Mutating a nanobody against a Burkholderiaceae coil containing protein

The starting design is a 120-residue nanobody (VHH) that sits across helices of a coil containing protein from Burkholderiaceae and the loop between them.

Target sequence: MNHRQLEKDIEHLEHVITRISGEDRIPLAYWRSRVDSVLTAELVPSQAQRVKRLNEALQALEARTKRIE

Starting nanobody: QLQLVESGGGLVQAGGSLRLSCTASGFGDDMGWFRQGPGKEREFVASINVRSGITYYADSVKGRFTISRDNAKNTLYLQMNSLKSEDTAVYYCAAIVFRGSPGEYIYEYWGKGTRVTVSS

Folding the sequences together gives this model.
């Protein structure tokens, strides 16, 4: 993944994370795969902090919806 | 509006293979396969980022399924090998489009699905 595409992916995920839910037609597992791909990328420190926050937000959402659905 | 039409579903014995096709009027930012088994919720199967070519798979299908595309034909494929009864489902092709402005929207376009039945 090149650095420009990585930055765009992180930006998109940051915008999306506040709008998705476990009730959407797109399953949370899809978003998990997207977040995992940026987690494993070679990140600069500022990107690493942003991706950590994304992962934490998604984990919270997964915990809320997995067990209630 | 993107139009998506799946094909290639059918009846196959466990251990067998099947290839699904999705003909699209155009590709989104991500293209993907999702499935819904009897009495289950829709689950993620595989996706591909159209620009980068990077692929993603659900753990349950890794090593058995391969997503690919033919840009000239606007066609997305799912090669399914080593099929199990748990793979029985209606398979949906989807396109996901990100709008990049403030107030960002995700647009999702879905096909009507193609049925795969895996018999033991």
């Amino acid at each position: 993944m090149n650095h420009r595409q990585l930055e765009k992916d992180i930006e998109h995920l940051e915008h999306v994370i506040t709008r998705i839910s476990g009730e959407d037609r797109i399953p949370l597992a899809y978003w998990r795969s997207r977040v995992d791909s940026v987690l494993t990328a070679e990140l600069v420190p500022s990107q690493a902090q942003r991706v950590k926050r994304l992962n934490e937000a998604l984990q919270a959402l997964e915990a809320r919806t997995k067990r209630i659905e | 509006q993107l139009q998506l039409v799946e094909s290639g579903g059918g009846l196959v014995q466990a251990g067998g293979s099947l290839r699904l096709s999705c003909t699209a009027s155009g590709f989104g930012d991500d293209m993907g396969w999702f499935r819904q088994g009897p009495g289950k919720e829709r689950e993620f199967v595989a996706s591909i980022n159209v620009r980068s070519g990077i692929t993603y798979y659900a753990d349950s299908v890794k090593g058995r399924f391969t997503i690919s595309r033919d840009n000239a034909k606007n066609t997305l494929y799912l090669q399914m090998n080593s099929l199990k009864s748990e793979d029985t489902a209606v398979y949906y092709c989807a396109a996901i489009v990100f709008r990049g402005s403030p107030g960002e929207y995700i647009y999702e376009y879905w096909g009507k699905g193609t049925r795969v039945t895996v018999s033991s």

All structures and outcomes here come from computation, and none is a measurement. Numbering runs sequentially along each chain, without an antibody scheme.

The target's Y30 is surrounded by binder F34, F44, S47, I96 and D30, which hydrogen bonds to it and forms a salt bridge with target R34. Binder F98 and I106 cover target V16 and W31, while binder I96, E108 and W110 gather around target I26. Binder E104 reaches target H15 and R19. Each variant is compared with the reference, the best design up to that point.

1. In the D30->K, E108->M variant, predicted recognition of the target is far poorer than in the reference. The model cannot place this binder reliably, so only the old contacts guide us. Lysine would put a positive charge where aspartate pairs with target R34, a plausible cause, though the change beside target I26 may contribute.

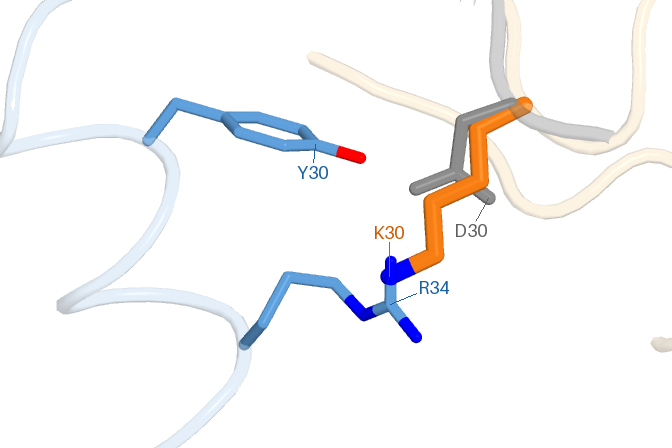
Binder D30->K is overlaid on the reference pose near target Y30 and R34, with the old side chain gray, the new one orange and target residues blue. The close-ups each come from a single predicted structure, whose polar contacts are dashed; the text follows the consensus of the predictions, so the two can differ.

2. Within the binder, S47->D with E108->Y decreases predicted affinity. No dependable pose emerges. In the reference, the small S47 rests against target Y30 and E108 against target I26, so either a carboxylate beside the ring or a bulky tyrosine beside the loop could be costly.

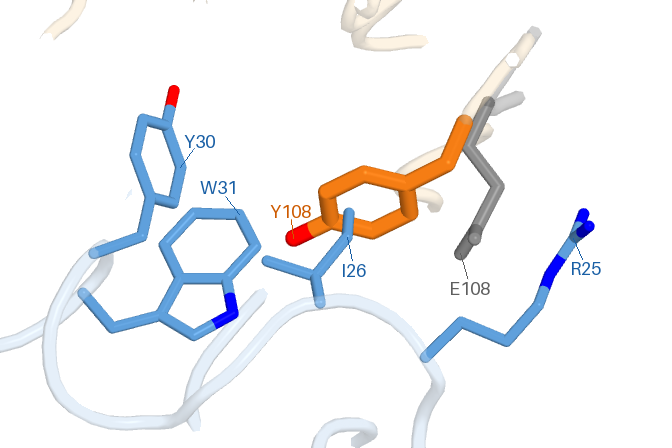
Binder E108->Y is overlaid on the reference pose among target R25, I26, Y30 and W31.

3. R51->Y with E104->Q is expected to leave complex formation about the same, and the reference stays. Binder R51 only grazes target Q5 and K8, and tyrosine finds no lasting contact. Q104 merely brushes target R19, giving up the glutamate's backbone hydrogen bond there and its packing on target H15. Those contacts seem dispensable in this background.

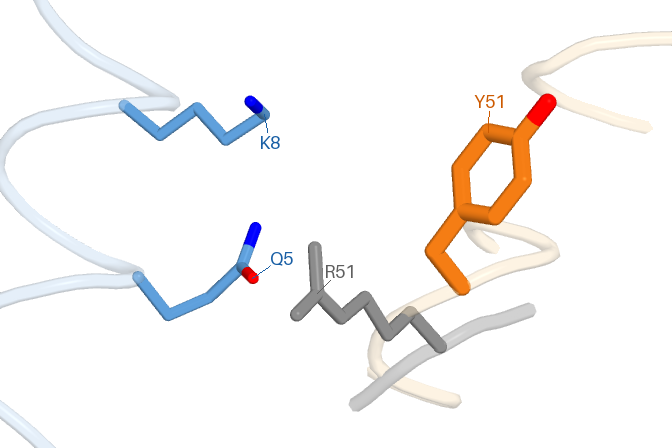
Binder R51->Y is shown with target Q5 and K8.

4. According to the prediction, the D30->L, F98->L variant binds worse than the reference. Its placement is uncertain. Leucine's side chain cannot reproduce the aspartate's polar bonds to target Y30 and R34, and at binder position 98 it offers target V16, W31 and R34 less surface than a ring. Either loss could matter.

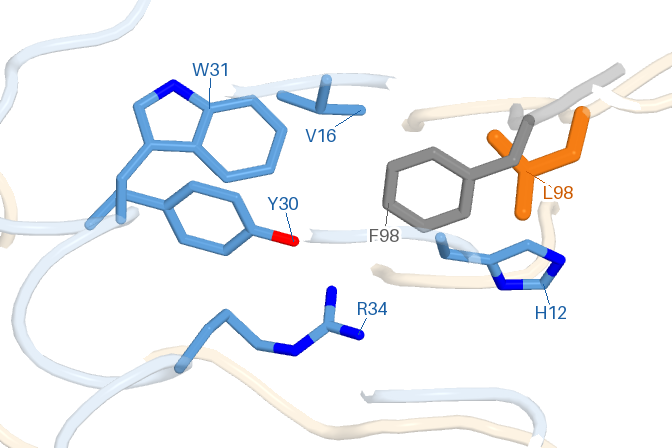
Binder F98->L is overlaid on the reference pose near target V16, W31 and R34.

5. With I106->V and E108->L, computed affinity worsens. There is no reliable geometry to inspect. Valine shortens the side chain covering target V16 and W31, which may loosen the fit, while leucine changes both shape and charge beside target I26.

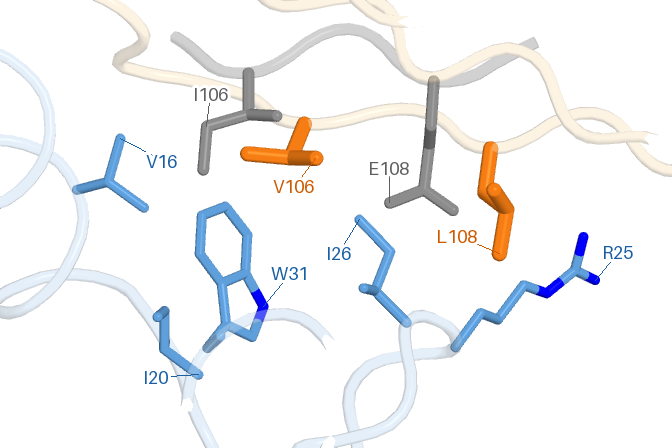
Binder I106->V and E108->L appear with target V16, I26 and W31.

6. In the P102->S, E104->Y variant, modelled recognition improves over the reference. Where proline makes no steady contact, S102 lies against target H15 and hydrogen bonds to it. Binder Y104 packs on target H15 and R19, while binder F98 leaves target V16. The added bond, a freer loop or the aromatic surface could each help. Both mutations are carried forward.

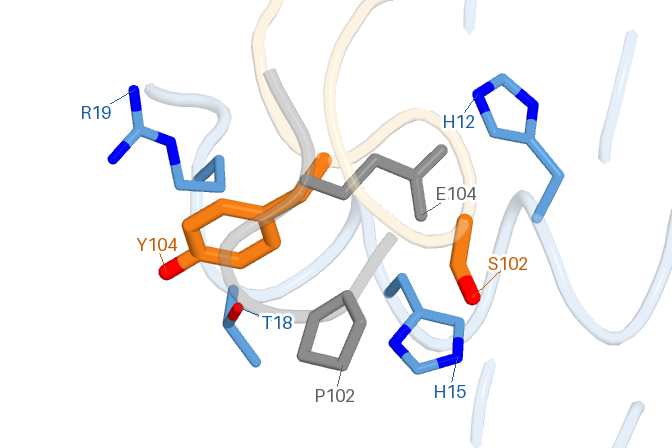
Binder P102->S and E104->Y appear with target H12, H15, T18 and R19.

7. Introducing F98->S and G103->N sharply decreases the binder's predicted affinity. In the reference, F98 sits on target H12 and W31, and the G103 backbone hydrogen bonds to that same histidine. The variant has no convincing pose. Serine presumably leaves the aromatic patch uncovered, and asparagine may resist a backbone shape that glycine adopts easily.

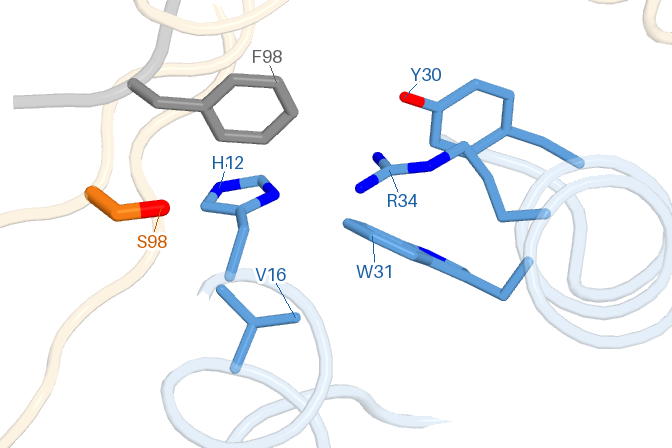
Binder F98->S is shown with target H12, V16, Y30, W31 and R34.

8. D30->K with E108->Y is predicted to disfavor complex formation strongly. The reference residues hydrogen bond to target Y30 and touch target I26, respectively, and their replacements cannot be located with confidence. Both variants containing K30 fare very poorly, which fits repulsion from target R34, but both also alter binder E108.

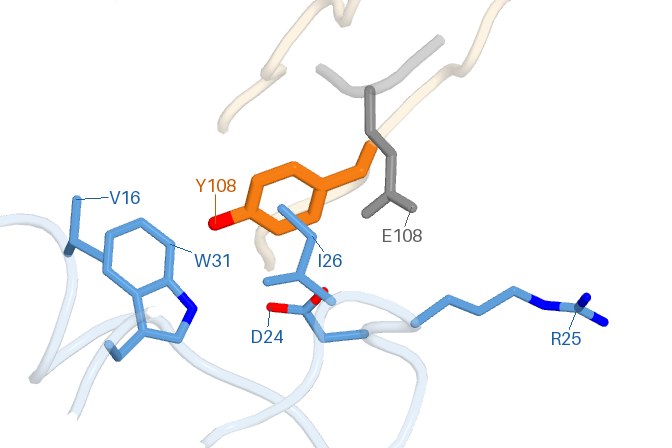
Binder E108->Y is shown near target D24, R25, I26 and W31.

9. By the prediction, the I96->S, S102->Y variant binds far worse than the reference. The model settles on no pose. Serine would strip away hydrophobic surface that I96 presents to target I26 and Y30, while tyrosine may be too large to keep the hydrogen bond from S102 to target H15.

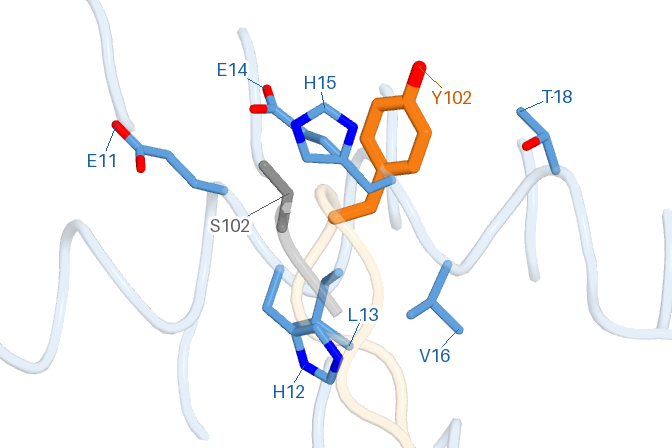
Binder S102->Y is overlaid on the reference pose near target H12, E14, H15 and T18.

10. With S102->I and I106->F, predicted affinity drops. F106 covers target V16 and W31 just as isoleucine does, but I102 loses the serine's hold on target H15. Binder Y104 trades packing on target R19 for target H12, and binder F98 picks up target R34. The cost may lie in this rearrangement or in the lost hydrogen bond.

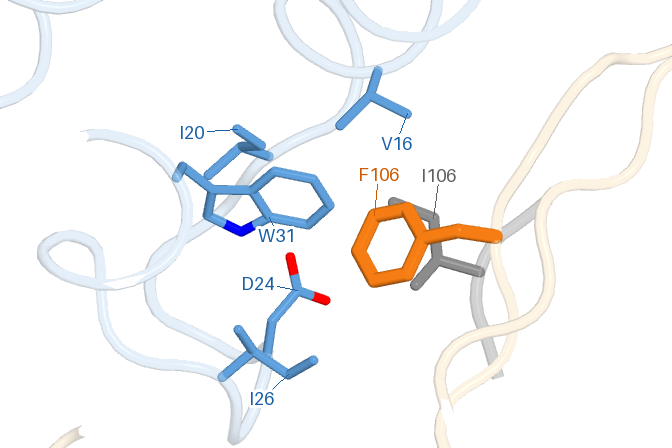
Binder I106->F is shown among target V16, I20, D24, I26 and W31.

11. In the I106->E, E108->M variant, computed recognition is far poorer than in the reference. No trustworthy complex results. Glutamate would bring a charge against the largely nonpolar target V16 and W31, where shedding its water should be expensive. Methionine beside target I26 may add to the damage.

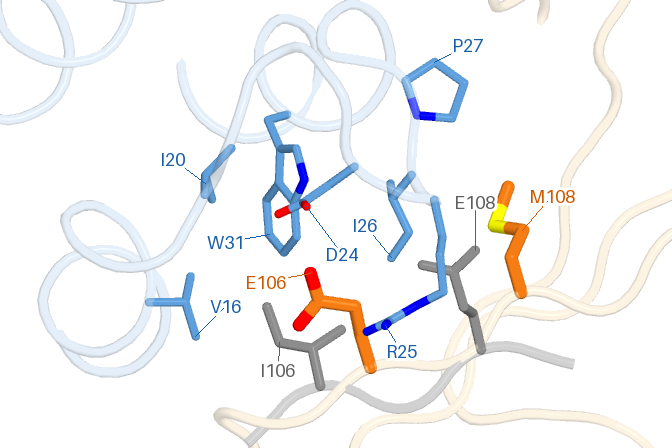
Binder I106->E and E108->M appear with target V16, D24, I26 and W31.

12. Within the binder, F98->T with G103->L greatly decreases expected affinity. The new contacts cannot be read reliably. Threonine lacks the ring that meets target H12 and W31, and leucine may disturb the glycine's backbone bond to target H12. As in variant 7, the two positions change together and cannot be separated.

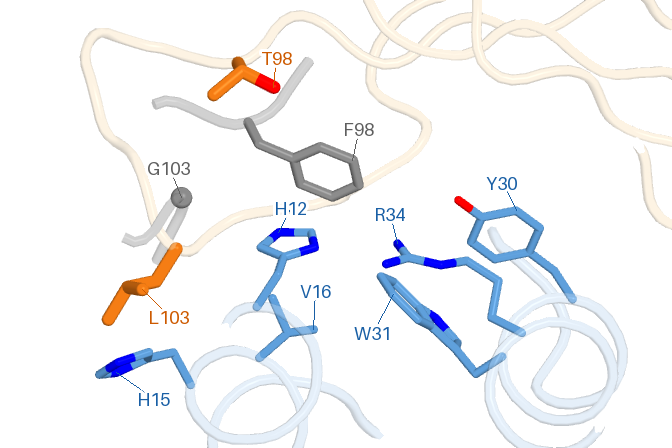
Binder F98->T and G103->L are overlaid on the reference pose near target H12, H15 and W31.

13. F98->H with Y104->W is expected to disfavor complex formation. Both positions stay aromatic, yet the pose becomes uncertain. Histidine is smaller and more polar than the phenylalanine on target H12 and W31, and tryptophan may fit poorly where tyrosine meets target H15 and R19.

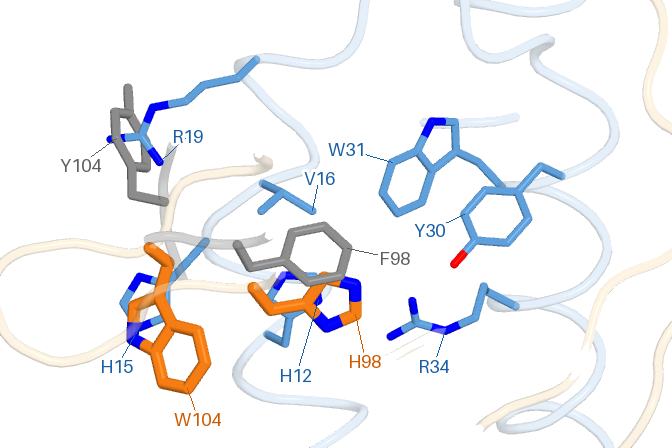
Binder F98->H and Y104->W appear with target H12, H15, R19 and W31.

14. According to the prediction, the I54->L, Y104->V variant probably binds worse than the reference. L54 gains a contact with target Q5, and binder F98 regains target V16. V104 holds target R19 through packing and a backbone hydrogen bond but leaves target H15, which also loses its bond to binder S102. The looser grip on that histidine may outweigh the gains.

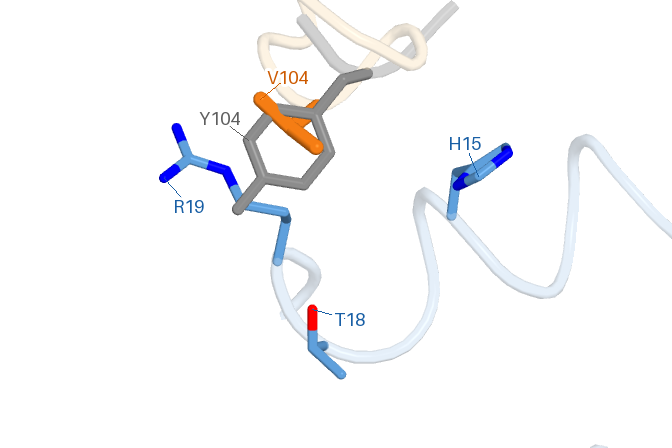
Binder Y104->V is shown with target H15, T18 and R19.

15. With N49->S and F98->Y, predicted affinity improves. Y98 keeps the packing on target H12 and W31 and adds target V16, whereas binder position 49 has no steady contact before or after. That points toward the tyrosine, though an indirect effect of serine remains possible. Binder F34 also gains target I26, and binder Y56 hydrogen bonds to target R34. Against this, binder S102 loses its bond to target H15, binder I106 slips off target W31, and binder E41 nears the like charge of target E69. This variant becomes the reference.

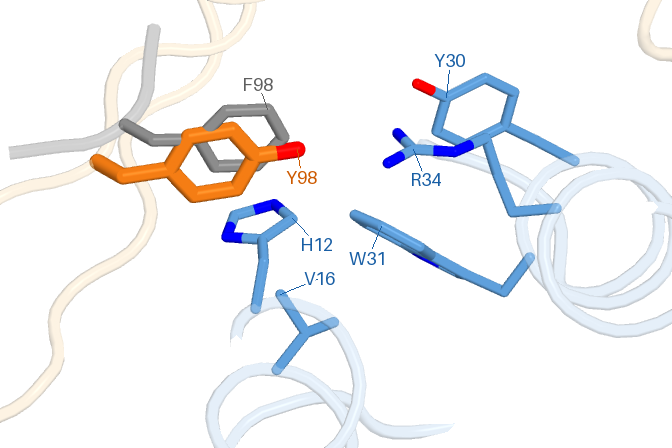
Binder F98->Y is shown among target H12, V16, Y30, W31 and R34.

16. In the Y104->E, Y107->E variant, predicted recognition improves over the reference. The restored E104 still lies on target H15 and R19, without the tyrosine's contact with target H12 or its backbone bond to R19. Neither residue at binder position 107 touches the target steadily. Hydrogen bonds appear from binder Y98, the G103 backbone and Y105 to target R34, H12 and R19, respectively. Binder E108 is no longer close to the like charge of target D24, though binder F34 and Y56 lose their recent gains. The loop may simply seat better as a whole. Both mutations are kept.

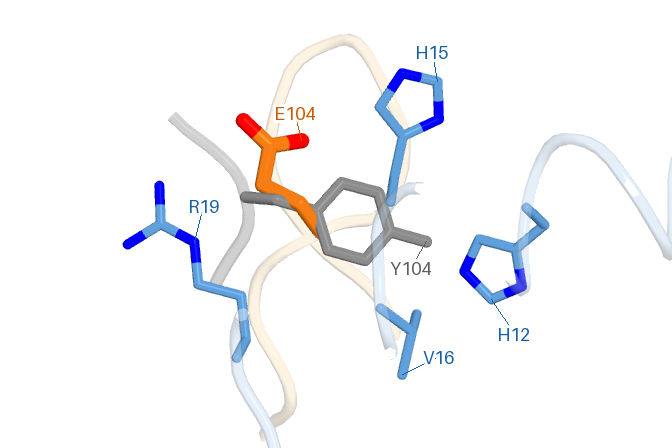
Binder Y104->E is shown with target H12, H15, V16 and R19.

17. Introducing D30->S and I106->Y leaves predicted affinity essentially unaltered. S30 keeps the hydrogen bond to target Y30 but gives up the salt bridge to target R34. Where I106 now touches only target W31, tyrosine also reaches target V16, I20 and D24, hydrogen bonding to the last. Gain and loss may cancel, or both may be small. The reference is unchanged.

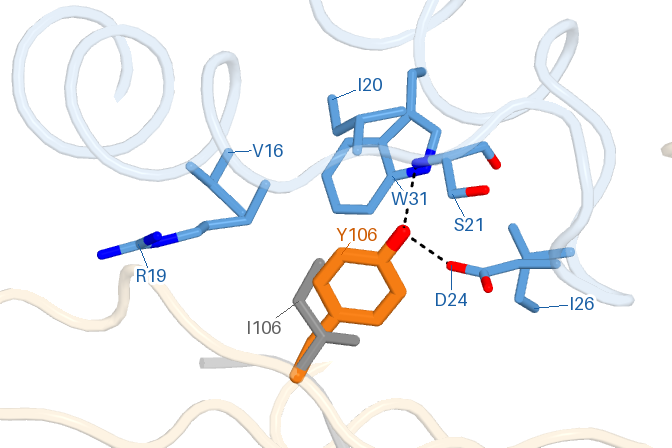
Binder I106->Y is shown among target V16, I20, D24 and W31.

18. I54->L with E104->I is predicted to disfavor complex formation. L54 still touches target M1, I104 still rests on target H15 and R19, and binder E41 is no longer near target E69, so the contacts do not explain the decline. Neither mutation is kept.

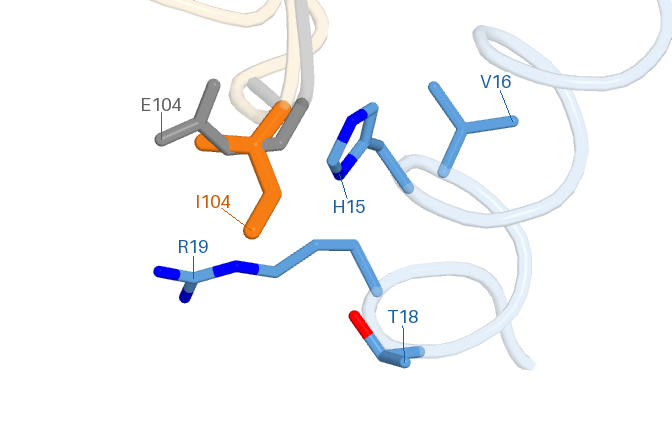
Binder E104->I is shown with target H15, V16, T18 and R19.

The best design overall is variant 16, which differs from the start by N49->S, F98->Y, P102->S and Y107->E. It is predicted to bind far better than the starting nanobody, with moderate confidence in the modelled interface.

Final nanobody: QLQLVESGGGLVQAGGSLRLSCTASGFGDDMGWFRQGPGKEREFVASISVRSGITYYADSVKGRFTISRDNAKNTLYLQMNSLKSEDTAVYYCAAIVYRGSSGEYIEEYWGKGTRVTVSS

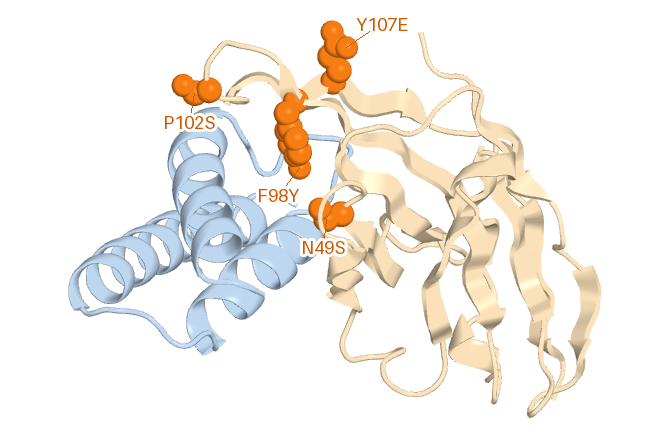
The final complex has the target in pale blue and the binder in pale orange, with side chains that differ from the start as orange spheres.

The predictions favor a binder that covers target I26, Y30 and W31 with hydrophobic and aromatic side chains and offers polar partners to target H12, R19 and R34. Binder F34, F44, S47 and I96 enclose target Y30, and binder I96, E108 and W110 hold target I26. Binder position 98 does best with phenylalanine or tyrosine, the latter able to hydrogen bond to target Y30 and R34. Binder position 106 suits isoleucine or possibly tyrosine, and position 30 a small hydrogen-bonding residue, aspartate or possibly serine. Along target H12, H15 and R19, the favored binder loop has serine at 102, glycine at 103, glutamate or tyrosine at 104 depending on its neighbors, and tyrosine at 105.

Because the mutations come in pairs, each preference is an inference. With that limit, the predictions argue against giving the binder lysine at 30, a charge at 47 or 106, small polar residues at 96 or 98, or bulk at 102 and 103. They also favor leaving binder I54 and E108 alone, since every variant that replaces either is, or probably is, worse in predicted binding.